# Reshaping a nanobody against ferrous iron transport protein A

Target, ferrous iron transport protein A from the Terrabacteria group: MILPIANTERDYVILEVAGTDKLRQYLASLGIIKGKSLRIMSQGKTGTIILVNETRLALNYDIAKLITIA

Starting nanobody, numbered sequentially along the chain: QVQLVESGGGLAKPGGSLRLSCVATGTSVRIAALGWYRQAPGKDRELVAEILIGGSINYADSVKGRFTISRDDAKNAVYLQMSDLKSEDTAVYYCNILTTRPRGGFYVLGDYWGQGTRVTVSS

Co-folded model of the target and the binder:
Amino acid sequence: MILPIANTERDYVILEVAGTDKLRQYLASLGIIKGKSLRIMSQGKTGTIILVNETRLALNYDIAKLITIA
Amino acid sequence: QVQLVESGGGLAKPGGSLRLSCVATGTSVRIAALGWYRQAPGKDRELVAEILIGGSINYADSVKGRFTISRDDAKNAVYLQMSDLKSEDTAVYYCNILTTRPRGGFYVLGDYWGQGTRVTVSS
């Protein structure tokens, strides 16, 4: 499922990251890459807040929708 | 607030040169992924050149060998040096910065765009 529709306060494994090469490489540098785990801290109108590599990161919908998790 | 201001566009003759500048405020170009894109009339926006977060540089095939992207950390700017200009280089050129910004207890990932600077190459 894509990140913006997933339940909060759970850990997920990243299955796929879509987008341009620049965006995918940038996300990978933050730990958002296939096979890594993240925790969804909150979901809201302004986007998704995740915990990844001990960093809390806010993603707007246009970026969050590119991340597929399980 | 992040702001990007492009400059250096204008009219050039075929074979000429221009240097585009993009000065950023509200974020640092050093810790960002950087790009120049262009959009010709009636066409989709396309990548021209990029500096990836790891420092790798990519160019579109159509500009390779003629254009050079660079950054100046002291001036917080990204540049596109254009040489051997051709009529097909006519477009509005856009600066793009992908970066994170601290905000309270978390970071915000943002994809920021400038207003564009027009480049016209004609005889």

All structures here were predicted, and every binding outcome was computed from them rather than measured.

## 1. L52V+L98H+G105F+L109V

In the starting nanobody, L52 lay against target K22 and Q25, L98 against K22, L23 and Y26, and G105 grazed R56. Binder L109 met target Y26, L59 and I63 and paired backbones with A58. Replacing all four was predicted to diminish binding sharply, and no reliable complex emerged. Weakened hydrophobic packing is a plausible cause, though no single change can be blamed.

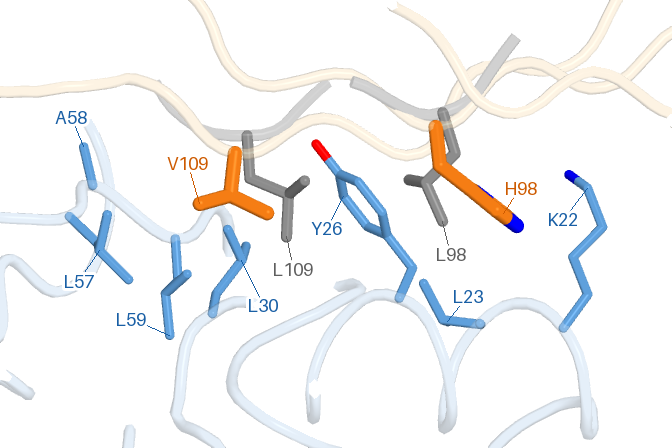
Binder L109V and L98H near target K22, L23, Y26 and L59, with old side chains gray, new ones orange and target residues blue. Dashes in these pictures mark polar contacts in a single prediction; the text follows the consensus of the predictions, so the two can differ.

## 2. I53Y

Binder I53, in CDR2, rested on target Q25 and Y26. Tyrosine was computed to be neutral, so the starting design remained the incumbent. Y53 made a backbone hydrogen bond with target Q25 and lay against Y26 and S29, while binder E50 reached target K22. The position apparently had room for a ring without profiting from it.

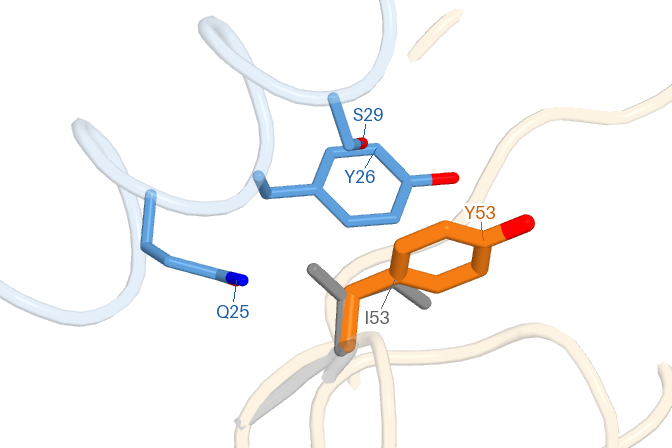
Binder I53Y beside target Q25, Y26 and S29.

## 3. G54N

Binder G54 only brushed target Q25. Asparagine was predicted to boost binding, and this candidate became the incumbent. N54 still made only glancing contact with Q25, so the contacts did not explain the gain. Replacing a flexible glycine may have steadied CDR2.

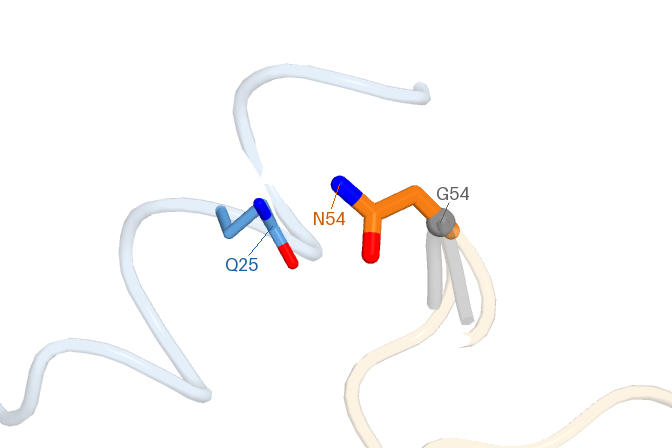
Binder G54N next to target Q25.

## 4. L34W+N96W+L98Y+V108S

Binder L34 grazed target K22, N96 hydrogen-bonded to it, L98 covered K22, L23 and Y26, and V108 skimmed A58. The combination gave a large predicted loss, with no dependable placement on the target. The added aromatics may have crowded the region around K22, and tryptophan lacks the side-chain oxygen with which asparagine accepts a hydrogen bond.

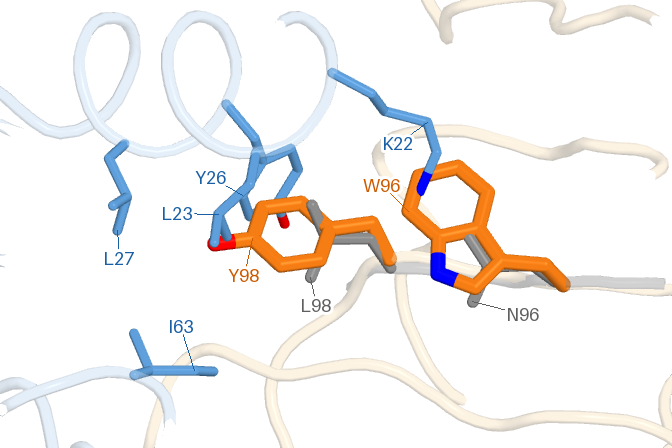
Binder L98Y and N96W, overlaid on the incumbent's pose, near target K22, L23 and Y26.

## 5. L34Y

This candidate changed only binder L34, the CDR1 residue marginally touching target K22. It was computed to be unfavorable. Y34 stayed peripheral, but contacts shifted elsewhere: binder A32 met target Y26, Y37 hydrogen-bonded to K22, and V108 met A58. Meanwhile binder I53 left target Q25, T100 lost its backbone bond to Y26, and L109 left I63. The larger ring probably acted indirectly, by reseating the loops.

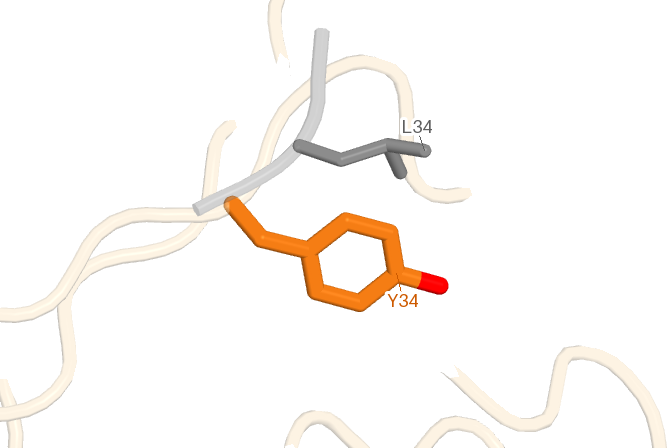
Binder L34Y, with no target residue near enough to be drawn.

## 6. N54Q

Binder N54, lightly touching target Q25, was lengthened by a methylene. Affinity was expected to stay about the same, and asparagine was retained. Q54 skimmed target Q25 and S29, suggesting that the amide's exact reach mattered little.

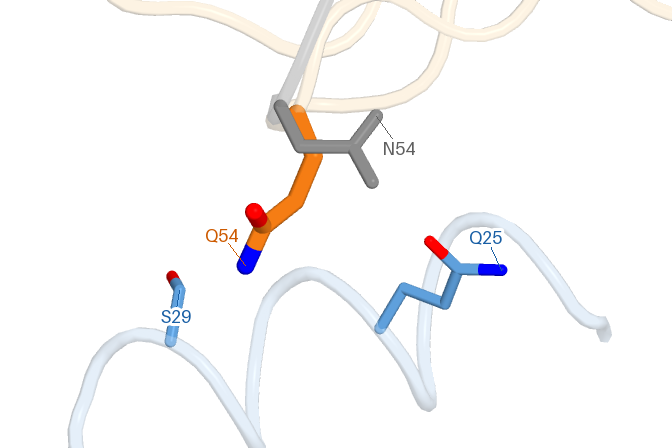
Binder N54Q beside target Q25 and S29.

## 7. T100V

In CDR3, binder T100 leaned on target Y26 and made a backbone hydrogen bond with it. Valine was expected to enhance affinity and was carried forward. V100 kept the bond but not the packing, and binder I31 gained a backbone hydrogen bond to Y26. Swapping a hydroxyl for a methyl may have let CDR1 settle closer to the tyrosine.

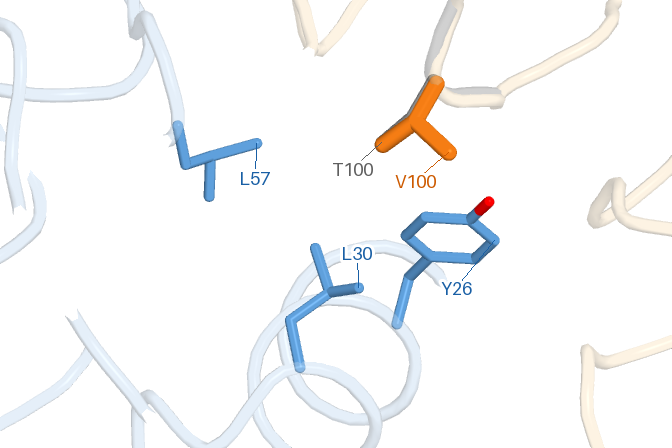
Binder T100V near target Y26, L30 and L57.

## 8. F106M

Binder F106 lay across the target's strands at I49, R56 and A58. Methionine brought neither a predicted gain nor a loss, and the incumbent stood. M106 reached the same residues, so a flexible hydrophobic chain could apparently stand in for the ring.

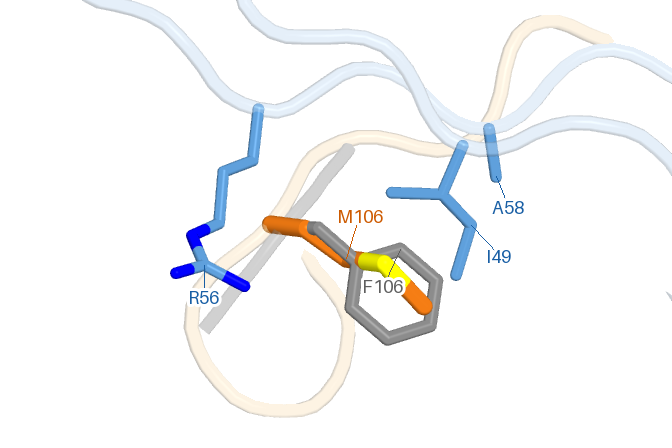
Binder F106M with target I49, R56 and A58.

## 9. L52F+N96E+F106L+L109S

Binder L52 and N96 engaged target K22, F106 covered I49, R56 and A58, and L109 sat among Y26, L59 and I63. The candidate was computed to be strongly unfavorable and had no credible binding pose. Small, polar serine at 109 is a natural suspect, but the accompanying changes prevent a firm assignment.

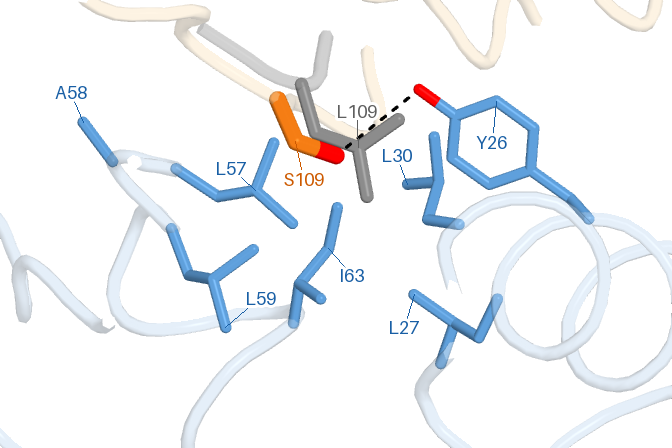
Binder L109S amid target Y26, L27, L59 and I63.

## 10. I31F+A32S+L52A+Y107F

Binder I31 had its backbone bond to target Y26, A32 grazed that ring, and L52 rested on K22. Binder Y107 contacted target T55 and paired backbones with R56 and A58. These changes were expected to reduce affinity greatly.

F107 preserved the tyrosine's contacts, but F31 lost the hydrogen bond, S32 had no persistent contact, and A52 merely brushed target Q25. The damage therefore seemed to lie along the target helix.

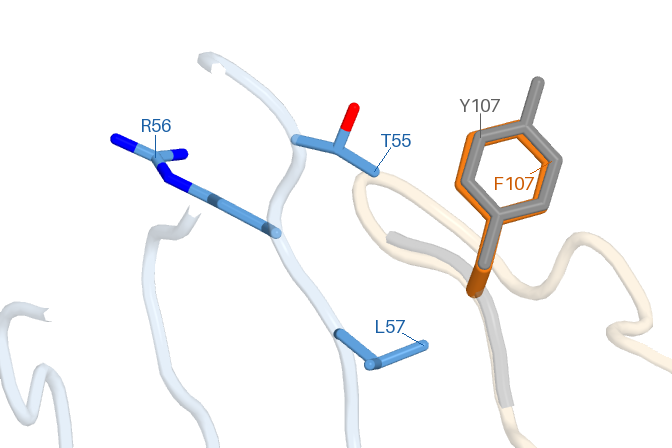
Binder Y107F alongside target T55, R56 and L57.

## 11. L52R+L98V+V100I+G105F

Binder L52 touched target K22, L98 spanned K22, L23 and Y26, V100 bonded to Y26, and G105 skimmed R56. The result was a large predicted loss, without a trustworthy complex to inspect. Arginine may have repelled K22, or valine left a gap at 98, but neither was tested alone.

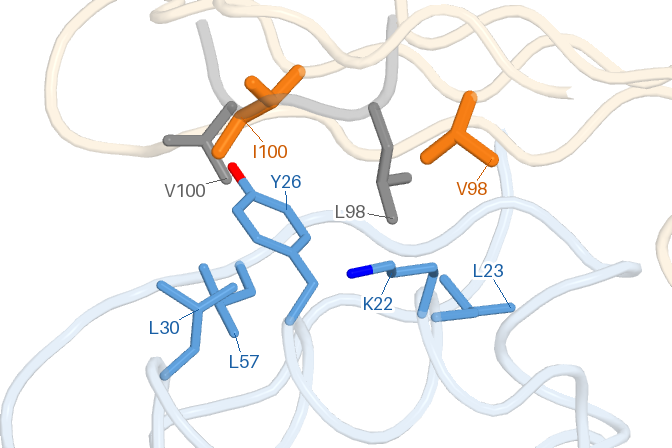
Binder L98V and V100I near target K22, L23, Y26 and L30.

## 12. L109Q

Binder L109 nestled among target Y26, L59 and I63, its backbone bonded to A58. Glutamine alone was predicted to diminish binding severely, and the nanobody could no longer be placed reliably. Burying a polar amide in this hydrophobic patch was probably costly. That fits the earlier candidates carrying valine or serine here, both too short to replace leucine's packing.

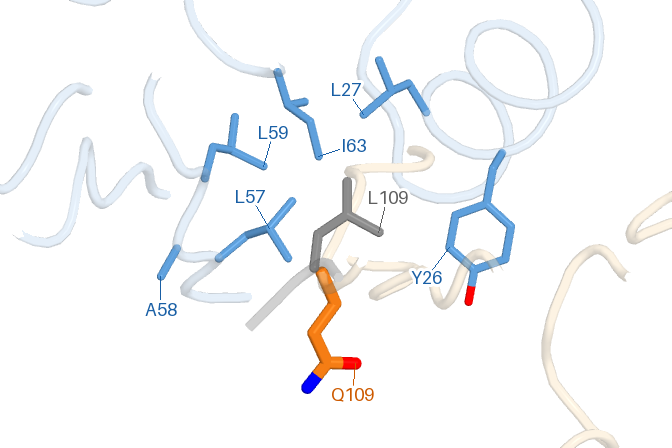
Binder L109Q, overlaid on the incumbent's pose, among target Y26, L27, L59 and I63.

## 13. A32W

Binder A32 made only slight contact with target Y26. Tryptophan was computed to be highly unfavorable, leaving no convincing pose. The indole probably did not fit beside the helix: a light contact need not mean spare room.

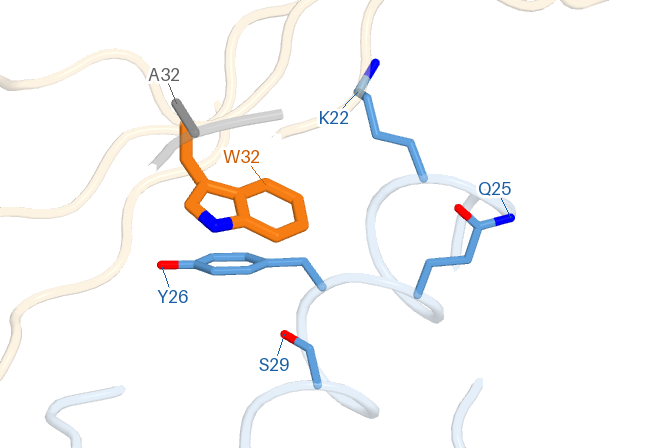
Binder A32W near target K22, Q25, Y26 and S29.

## 14. A32S+P102R+Y107L+D111E

Binder A32 grazed target Y26, and Y107 touched T55 while pairing with R56 and A58. Binder P102 and D111 had no lasting target contact. The set was predicted to boost binding, and all four changes entered the incumbent.

E111 now formed a salt bridge with target K22, whereas S32 and L107 reproduced the old contacts and R102 stayed off the interface. Glutamate's longer reach is an attractive explanation, although no candidate isolated it.

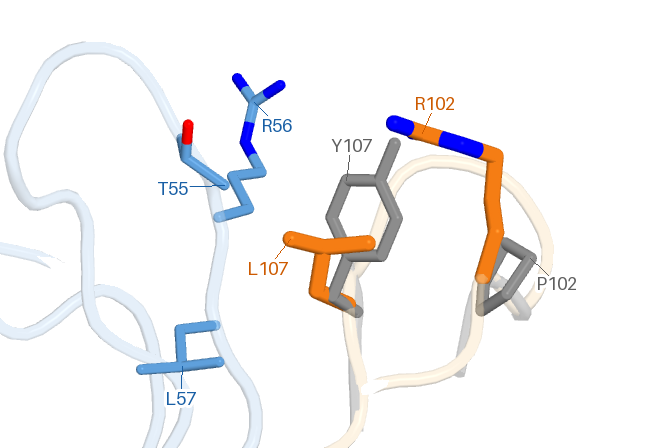
Binder Y107L and P102R, shown with target T55, R56 and L57.

## 15. L52H+I53F+N96R+L107V

Binder L52 lay on target K22 and Q25, and I53 on Q25, Y26 and S29. Binder N96 bonded to target K22, while L107 ran along T55, R56 and A58. The candidate was expected to reduce affinity steeply and gave no well-defined complex. Arginine at 96 could have repelled K22, though the other changes may have contributed.

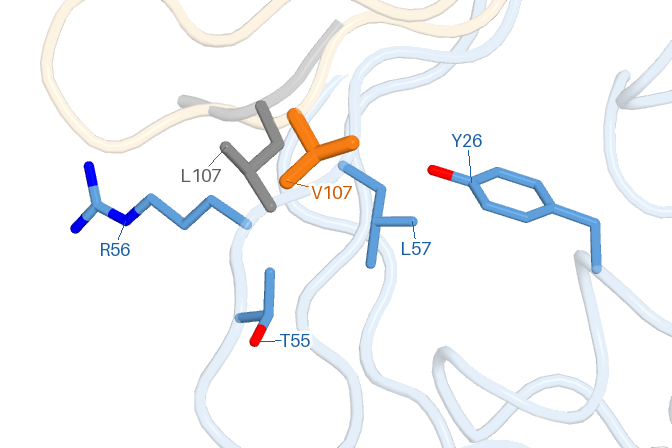
Binder L107V near target Y26, T55, R56 and L57.

## 16. I31V+T99S+F106L+L107M

Binder I31 bonded to target Y26, T99 brushed it, F106 covered I49 and R56, and L107 followed T55, R56 and A58. Together the changes produced a predicted loss.

The changed positions kept their contacts, L106 added target L57 and A58, and binder A33 reached Y26. However, binder Y37 lost its hydrogen bond to target K22, and I53 slipped off S29. Those losses at the helix may have outweighed the extra packing.

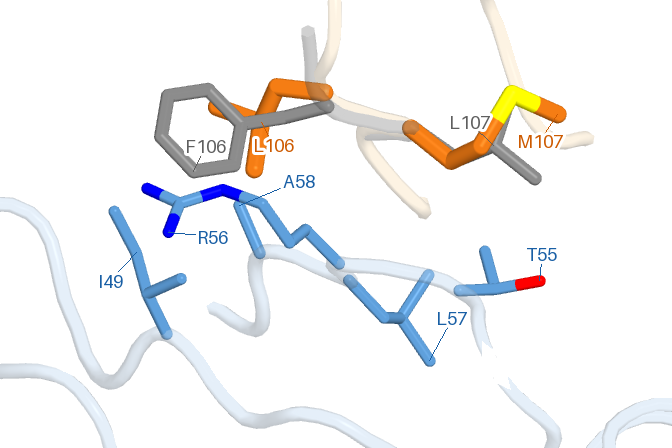
Binder F106L and L107M with target I49, T55, R56, L57 and A58.

## 17. S32G

Binder S32 sat at the edge of target Y26. Glycine was predicted to leave binding essentially unchanged, so serine stayed. G32 grazed Y26 in the same way, consistent with a position that mainly needs to be small.

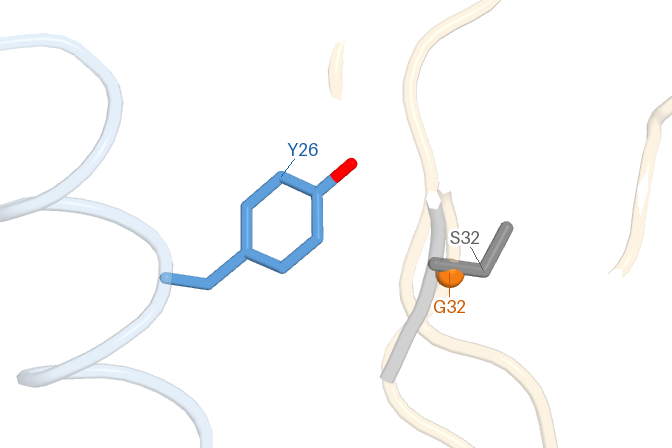
Binder S32G beside target Y26.

## The final design and what the target favors

Candidate 14 was the best overall, carrying A32S+G54N+T100V+P102R+Y107L+D111E for a large predicted gain over the start, with a confidently modelled interface.

Final sequence: QVQLVESGGGLAKPGGSLRLSCVATGTSVRISALGWYRQAPGKDRELVAEILINGSINYADSVKGRFTISRDDAKNAVYLQMSDLKSEDTAVYYCNILTVRRRGGFLVLGEYWGQGTRVTVSS

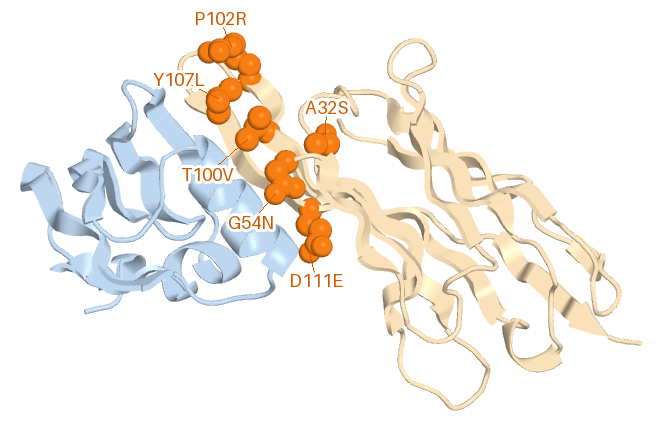
The final complex, with the target pale blue, the binder pale orange and side chains that differ from the start as orange spheres.

The predictions favor a binder that grips the target's K22–Y26 helix while pairing CDR3 with the strand at R56 and A58. Leucine suits binder position 109, among target Y26, L27, L59 and I63, with L98, L52 and I53 supplying hydrophobic cover along the helix. Position 106 accepts phenylalanine or methionine, and 107 kept its backbone pairing with several large hydrophobic side chains.

Around target K22, the favored design offers hydrogen-bonding or acidic partners in binder Y37, N96 and E111. The predictions also favor valine at 100, backbone bonds from 31 and 100 to target Y26, a small residue at 32, and an amide at 54, where asparagine hydrogen-bonded to target Q25 in the final model.

They argue against a polar residue at 109 and bulky aromatics at 32 or 34. Positive charge near target K22 and replacement of binder L52, N96 or L98 also look unfavorable, though that evidence came only from combined changes.